# Fitting a helical minibinder to a DUF4362 domain

An exposed stretch of β-strands and loops poses a mixed chemical problem. Nonpolar side chains lie among charged groups and backbone atoms that are well served by water, and a partner has to compensate for whatever water it displaces. The site considered here belongs to a DUF4362 domain-containing protein from Fictibacillus, and its partner is a helical minibinder of 88 residues.

Target sequence: MKLFGFVLLAGAIFFSGCENLGAIRVEDKNGEFKNPMGFNSFFKDVQDQTESKLTFIKYGIEGQRSVEKITYDGDSLKVHQTVDKKFVEEYKCDGIEKQNKQDEFIFVLTDCKDSLKNIELVTVPIEKMKY

Starting binder sequence: MSVREEMREIIELIDRLIEKYGDLEEQIELMERVAKINSIKNSKRLRETHRKLISVYLYYPDPEEREKLVKEVLKELKEVIEELLEEA

Predicted complex (target, then binder):
């Protein structure tokens, strides 16, 4: 009876904890954003040195589905990219920067290794970030 | 399949894509196969050239200029992979 009850409680705890394991999910479909505030949330997690995961979905010019999974481990960022479910690139960067221009926010991965330097992650019109 | 055999097959695919602009599936196949070599070999030129290829295939908007740029990048990529074969 007690052992059976512990198993049930453990299962419920794992389901309740899914938020702590989930990635922030953001999408850019040709300028139509889903959850664009997620970029800002991820940026703030990195600035706070809080471990965080971002899944960024975007589309190539011919409709290719690009998925970038970005993991901040408290020290560096690892970027893993697939296109139509095929692995195409992985790299590491030191940080992320948010540049505030007149009509847009630009999120930039900074000090990326192996001569990649700075990589623009996304440009978001400021109007999309308001709500 | 050995890494050398994979690099030779990648060169054959590159030659076909230089001659005839490939469909979407062939483009993604190339990017994936090069990505695997890129994860094994420590080559700055390979990483830089591969990133150019990805960028042009996915995001260069003008189709006529994109095809020209892809061919230029593919010729550079072939040269890089040929150099890597000579080192092994």
């Amino acid at each position: 009876m007690k052992l059976f009850g512990f198993v049930l409680l453990a299962g419920a705890i794992f389901f309740s904890g899914c938020e702590n394991l989930g990635a922030i999910r953001v999408e850019d479909k040709n300028g139509e954003f889903k959850n664009p505030m997620g970029f800002n949330s991820f940026f703030k997690d990195v600035q706070d040195q809080t471990e965080s995961k971002l899944t960024f979905i975007k589309y190539g010019i011919e409709g290719q589905r690009s998925v970038e999974k970005i993991t901040y481990d408290g020290d560096s960022l690892k970027v893993h990219q697939t296109v139509d479910k095929k692995f195409v690139e992985e790299y590491k960067c030191d940080g992320i920067e948010k540049q505030n221009k007149q009509d847009e926010f630009i999120f930039v991965l900074t000090d990326c290794k192996d001569s990649l330097k700075n990589i623009e992650l996304v440009t978001v019109p400021i109007e999309k970030m308001k709500y | 399949m050995s890494v050398r055999e994979e690099m030779r097959e990648i060169i054959e695919l590159i030659d076909r894509l230089i001659e005839k602009y490939g469909d979407l599936e062939e483009q993604i196949e190339l990017m994936e196969r090069v990505a695997k070599i890129n994860s094994i070999k420590n080559s700055k030129r390979l990483r830089e050239t591969h990133r150019k290829l990805i960028s042009v295939y996915l995001y260069y908007p003008d189709p006529e200029e994109r095809e020209k740029l892809v061919k230029e990048v593919l010729k550079e990529l072939k040269e890089v992979i040929e150099e890597l074969l000579e080192e092994a």

All the complexes are predicted structures, and every effect on binding is judged from their computed interfaces, without measurement. Each round makes one swap in the reference, meaning the best design so far, and compares the variant with it.

In the starting model, the binder's helix 2 lies against the target's V83 to V88 and reaches E62 and Q64. Helix 3 runs from the target loop holding D114 and S115, past E89, to the segment around G60. Helix 4 meets the target's I61 and E62.

## The loops around the target's E62 and D114

The first round makes the swap Q27→F in helix 2, and predicted affinity falls sharply. The binder's glutamine only grazes the target's E62 and Q64. Phenylalanine finds no consistent partner, and the binder's I28 loses contact with the target's D84. A rigid, nonpolar ring may be hard to accommodate beside these polar groups, although the contact changes are modest for so large a penalty.

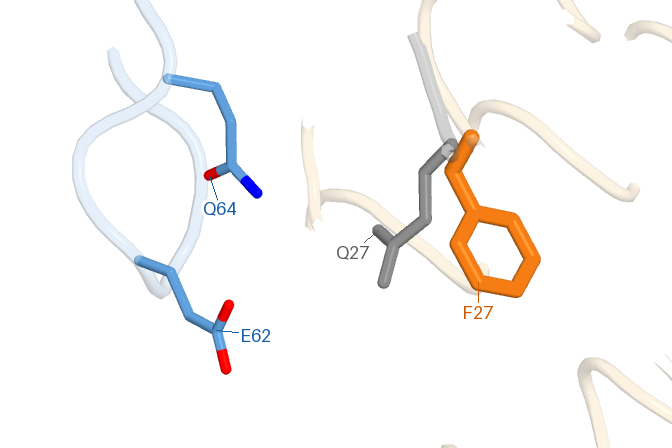
The Q27→F swap beside the target's E62 and Q64, with the old side chain in gray, the new one in orange and target residues in blue. In every panel, a dashed line is a polar contact in that particular model; only those that persist from model to model count as bonds in the text.

With R47→K, in helix 3, predicted affinity rises. Arginine and lysine both rest against the target's D114 and form a salt bridge with it, so the contacts do not explain the gain. Lysine's more compact charged tip may simply fit this loop better. The swap is kept, and the K47 design becomes the reference.

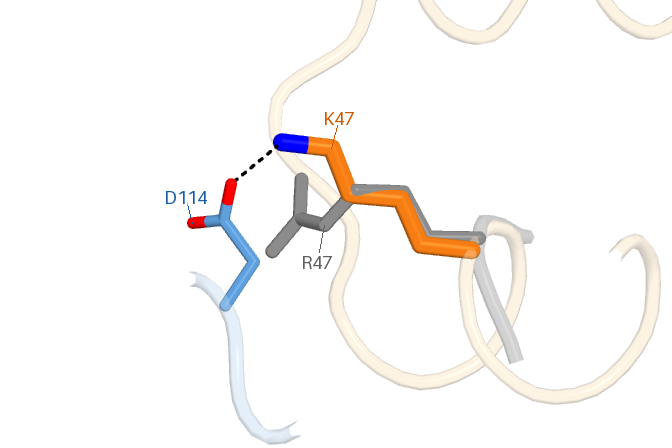
The R47→K swap with the target's D114.

The swap R66→Q, in helix 4, underperforms in silico. The binder's arginine lies against the target's I61 and E62 and pairs its charge with E62, whereas neutral glutamine just brushes I61. Elsewhere, the binder's K44 gains contact with the target's D114, and its L24 loses contact with E62. The missing salt bridge is the likeliest cost.

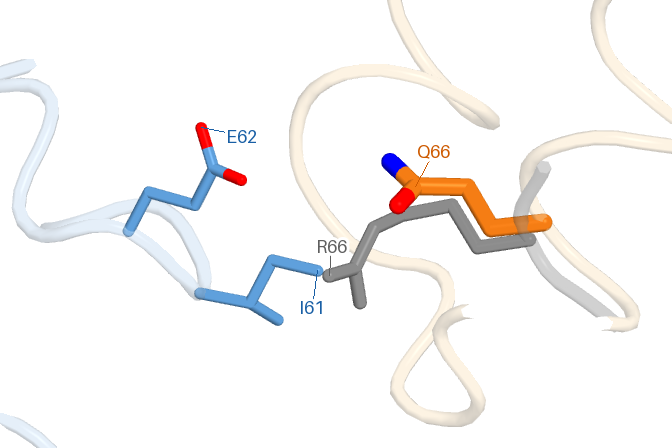
The R66→Q swap with the target's I61 and E62.

Reversing the charge at position 47 with K47→E is predicted to destabilize the complex severely. Glutamate does find a partner, packing against the target's K113 and forming a salt bridge with it. However, it also sits close to the negative D114, which the lysine had complemented, and the binder's L24 again loses E62. The new ion pair apparently cannot make up for turning an attraction into a repulsion.

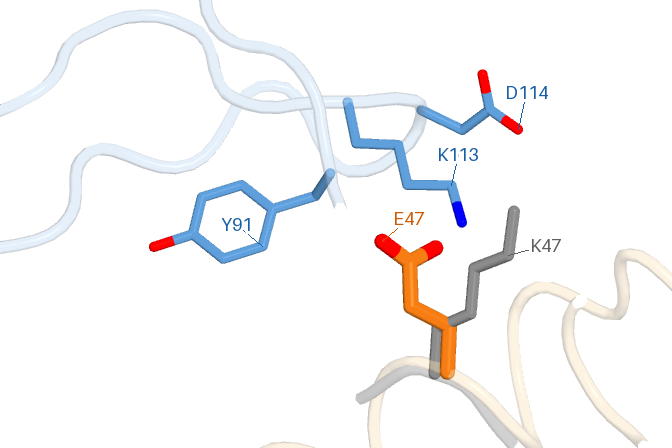
The K47→E swap with the target's Y91, K113 and D114.

## The surface around the target's G60 and I61

Trimming a helix 3 side chain with L58→A gives what is expected to be a far weaker binder. In the reference, the leucine nestles against the target's Q64 and V83 while its backbone hydrogen-bonds to that of the target's I61. The alanine variant cannot be placed on the target with confidence, so its contacts are unknown. Alanine has the same backbone groups, which suggests that the leucine's nonpolar bulk is needed to seat this part of the helix.

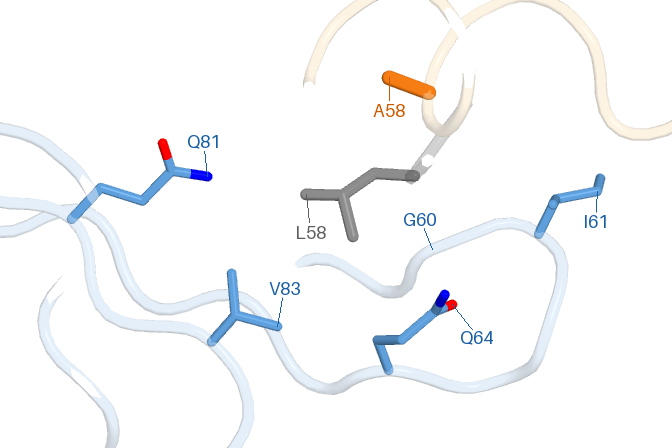
The L58→A variant laid onto the reference pose, with the target's G60, I61, Q64, Q81 and V83.

Predicted affinity decreases with R66→V. Valine is nonpolar and might seem a match for the target's I61, but it makes no lasting contact with the target, and the binder's L24 also lets go of E62. This short, branched side chain evidently supplies neither the reach nor the charge of arginine. K47 remains the only swap carried forward.

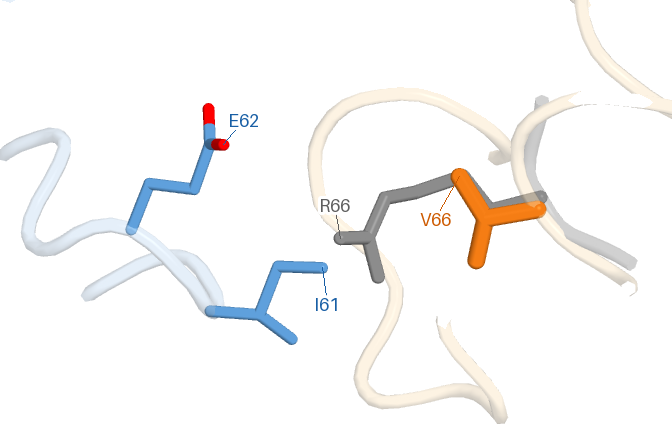
The R66→V swap with the target's I61 and E62.

The next round tests Y59→K in the binder's helix 3, and the variant underperforms in silico. The tyrosine lies against the target's K58 and G60, while the lysine settles on nothing. Its binder neighbours adjust: the backbone of Y57 gains a hydrogen bond to the target's Q64, and L58 comes to rest on G60. Glycine leaves the backbone exposed for a flat ring to cover, a job that a flexible cation next to the target's own lysine probably does poorly.

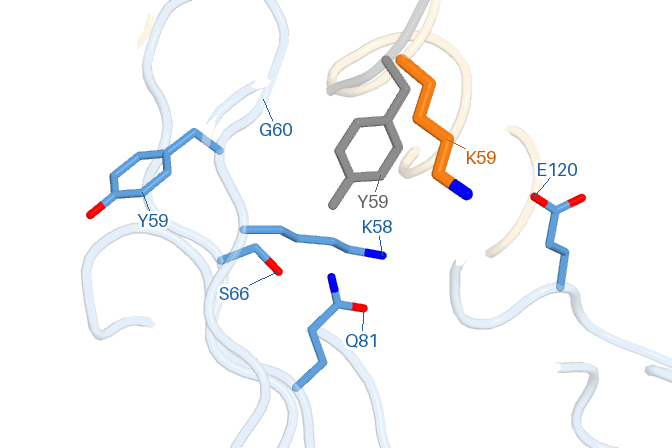
The binder's Y59→K swap with the target's K58, Y59, G60, S66 and Q81.

## The strand around the target's E89

For R51→S, in helix 3, predicted affinity falls. The binder's arginine forms a salt bridge with the target's E89 and leans on I119. Serine hydrogen-bonds to the target's E89 and K113 but gives up the contact with I119, and the binder's K47 loses both its packing and its salt bridge with D114. Polar contacts alone seem insufficient at position 51, and the cost may partly arise one helical turn away.

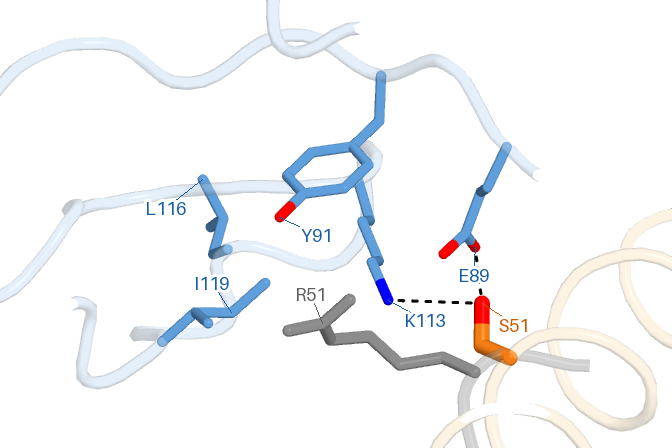
The R51→S swap with the target's E89, Y91, K113, L116 and I119.

At the same position, R51→L is predicted to destabilize the complex greatly. No reliable binding arrangement emerges to compare with the arginine's contacts. Leucine could in principle suit the target's I119, but it offers no hydrogen bond to E89. Covering that carboxylate without replacing its water is a plausible reason why leucine fares even worse than serine.

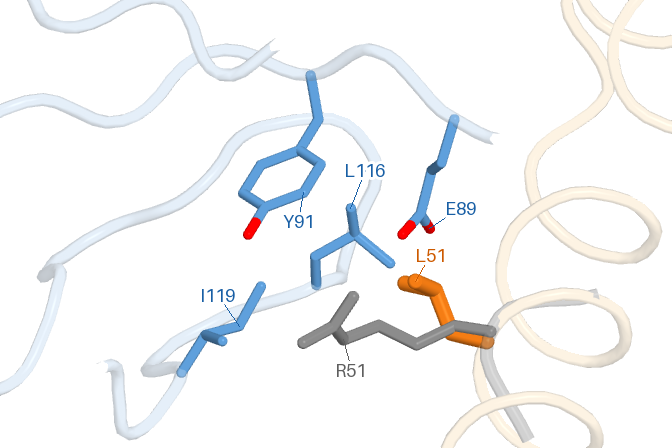
The R51→L variant laid onto the reference pose, with the target's E89, Y91, L116 and I119.

Enlarging a helix 2 residue with A35→Y makes predicted affinity drop steeply. The alanine sits against the target's F87 and V88. Tyrosine keeps F87 but trades V88 for E89 and E90, and several other binder residues lose partners on the target: L24 loses E62, E32 loses K86, and R51 loses I119. Such scattered losses suggest that the ring acts as a wedge where the helix needs to approach closely.

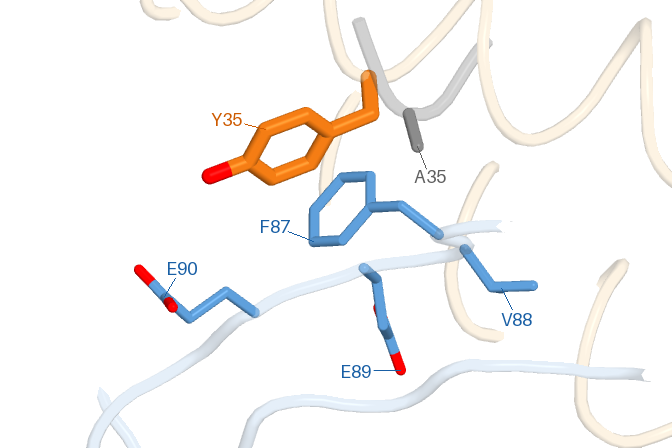
The A35→Y swap with the target's F87, V88, E89 and E90.

## The approach to the target's I61 and Q64

The swap Y57→Q, in helix 3, leaves predicted affinity essentially unchanged. Both side chains make only glancing contact with the target's I61 and Q64, and the binder's R51 picks up a contact with the target's L116. Unlike the binder's Y59, this aromatic ring appears to contribute little to the interface.

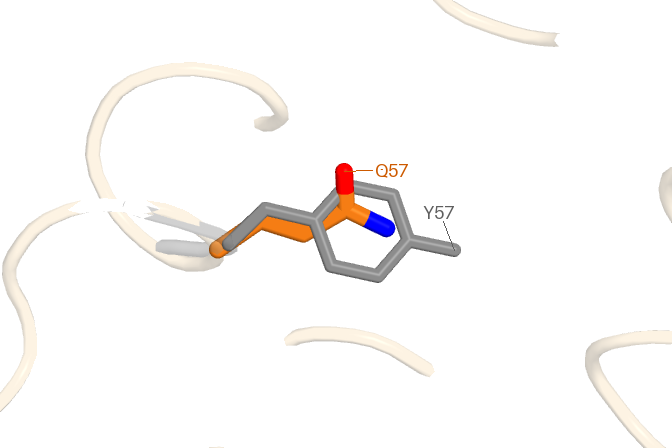
The Y57→Q swap, with no target residue near enough to be drawn.

The shorter amide of Y57→N also performs about as well as the reference in silico, and the tyrosine stays. Asparagine likewise skims the target's I61 and Q64. The binder's K44 gains contact with the target's D114 while L24 loses E62. Since that loss carries no evident penalty here, it is unlikely to explain the earlier setbacks by itself.

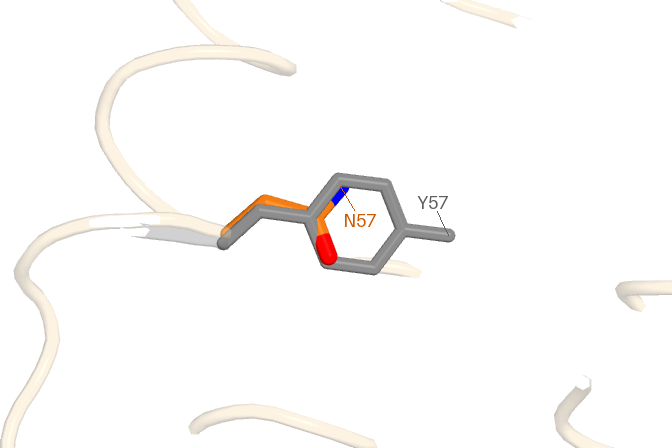
The Y57→N swap, with no target residue near enough to be drawn.

With R66→M, the design is expected to be a much weaker binder. Methionine preserves the packing on the target's I61 but loses the salt bridge with E62, and the surroundings rearrange. The binder's Y57 and Y59 gain hydrogen bonds to the target's E62 and Q81, respectively, and its P63 meets I61. Meanwhile, the binder's L58 loses its backbone hydrogen bond to I61, its Y59 leaves G60, and its L24 leaves E62.

All three neutral replacements for the binder's R66 underperform in silico, which points to the value of its charge. The disturbed seating of helix 3 may account for methionine's larger penalty.

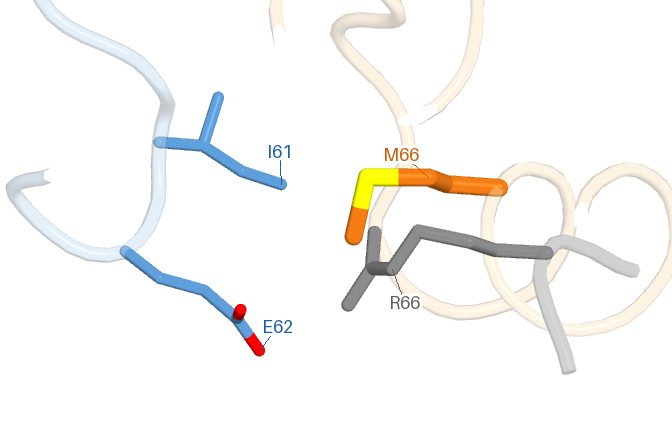
The R66→M swap with the target's I61 and E62.

## The junction of the target's E89, L116 and I119

The swap R51→H is predicted to stabilize the complex. In place of arginine's salt bridge, histidine makes a hydrogen bond to the target's E89, and its ring packs against E89, L116 and I119. The binder's K44 also gains contact with the target's D114.

A salt bridge is therefore not essential here in the models. Serine offers polarity with little bulk, and leucine offers bulk without polarity. Arginine has both, but histidine's compact ring appears to combine them in a better-fitting shape. H51 joins K47 in the new reference.

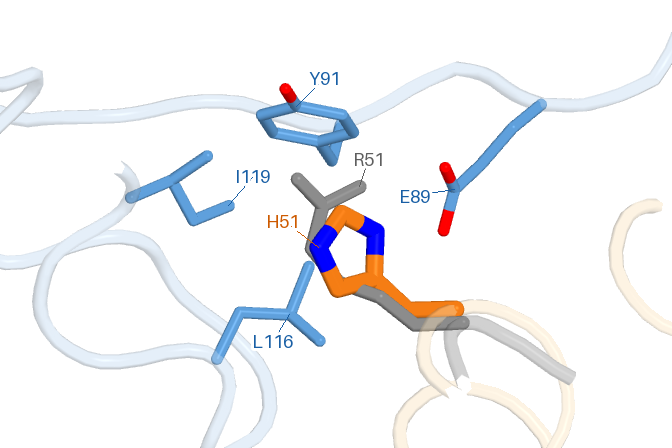
The R51→H swap with the target's E89, Y91, L116 and I119.

## Helix 2 and the rim of the interface

Predicted affinity holds about level with L24→P, in helix 2. The leucine lies against the target's E62 and Q64, whereas proline has no persistent contact, and the binder's I28 loses the target's D84. These contacts seem dispensable. Proline often disrupts helices, but a position near the start of one can tolerate it.

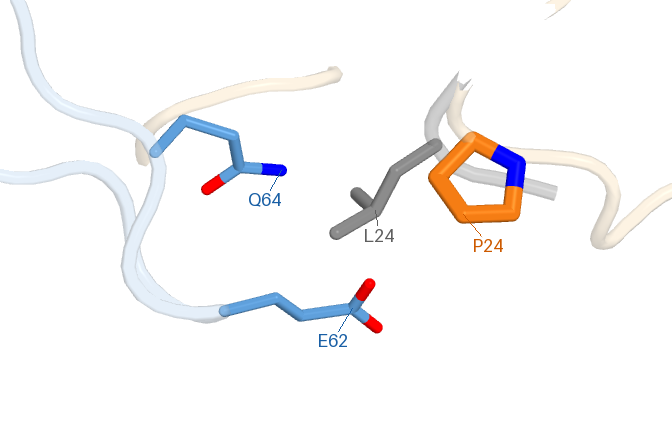
The L24→P swap with the target's E62 and Q64.

In helix 3, R45→K makes no appreciable difference in silico. Neither side chain engages the target in a sustained way. The same exchange helps at position 47, which faces the target's D114, but here it has no partner to act on.

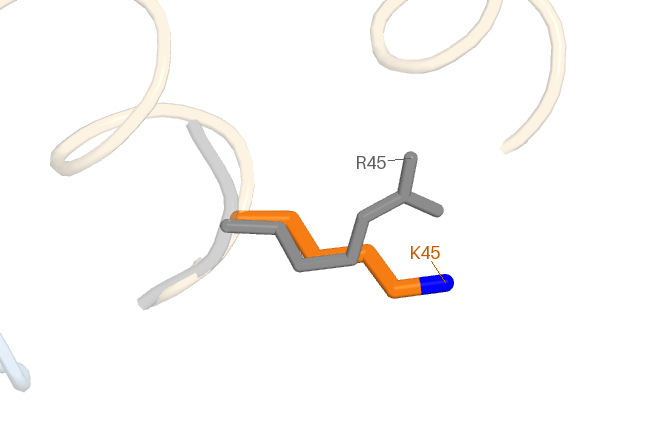
The R45→K swap, with no target residue near enough to be drawn.

With S39→K, in helix 2, the design is expected to bind about as strongly as the reference. Serine only just reaches the target's F87, while the longer lysine lies against it. The binder's E48 also gains packing and a hydrogen bond with the target's S115. These additions bring no clear benefit, perhaps because exposed contacts do little more than repay the cost of ordering flexible side chains.

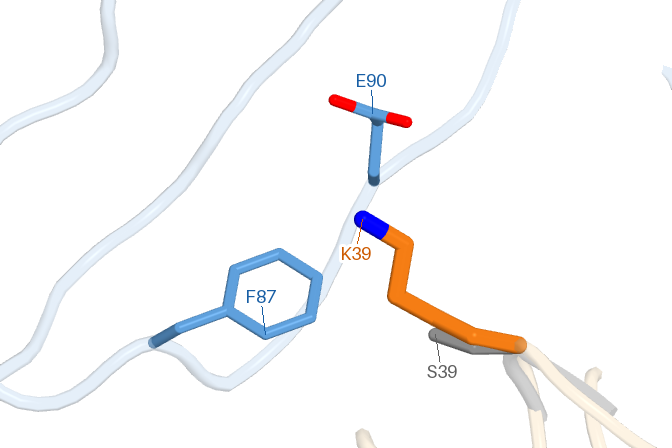
The S39→K swap with the target's F87 and E90.

Removing a methyl group with A35→G leaves predicted affinity much the same. The alanine's packing against the target's F87 and V88 dwindles to a light touch with glycine. Set beside the tyrosine result, this suggests that position 35 mainly has to leave room. None of these four swaps is carried forward.

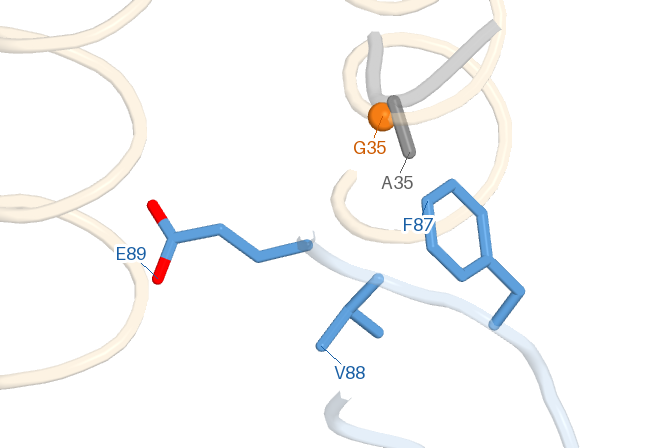
The A35→G swap with the target's F87, V88 and E89.

## The assembled interface

The best design overall carries R47→K/R51→H. It outperforms the starting binder in silico, and its interface is predicted with confidence.

Final binder sequence: MSVREEMREIIELIDRLIEKYGDLEEQIELMERVAKINSIKNSKRLKETHHKLISVYLYYPDPEEREKLVKEVLKELKEVIEELLEEA

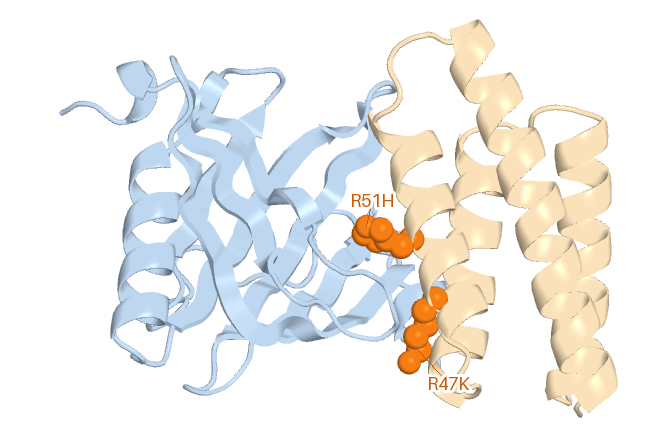
The whole final complex, with the target in pale blue, the binder in pale orange and the side chains changed by R47→K/R51→H as orange spheres.

## What this target asks of a binder

The predictions favor an interface carried by helix 3 and supported by helix 4. Binder position 47 calls for a positive charge facing the target's D114, with lysine preferred to arginine. Position 51 does best with histidine, which can hydrogen-bond to the target's E89 while covering L116 and I119. Position 58 favors leucine's bulk against the target's Q64 and V83, position 59 a tyrosine ring over K58 and G60, and position 66 an arginine that reaches across I61 to E62.

The models also retain the binder's I28, M31, E32, H50 and I54 along the target's V83 to E89, although no swap tests them. Binder positions 24, 39, 45 and 57 accept the replacements tried, and position 35 works with either alanine or glycine.

The predictions disfavor large aromatic rings at binder positions 27 and 35, a negative charge at 47, and a very small or purely nonpolar side chain at 51. They also argue against trimming the binder's L58, exchanging its Y59 for lysine, or removing the charge of its R66.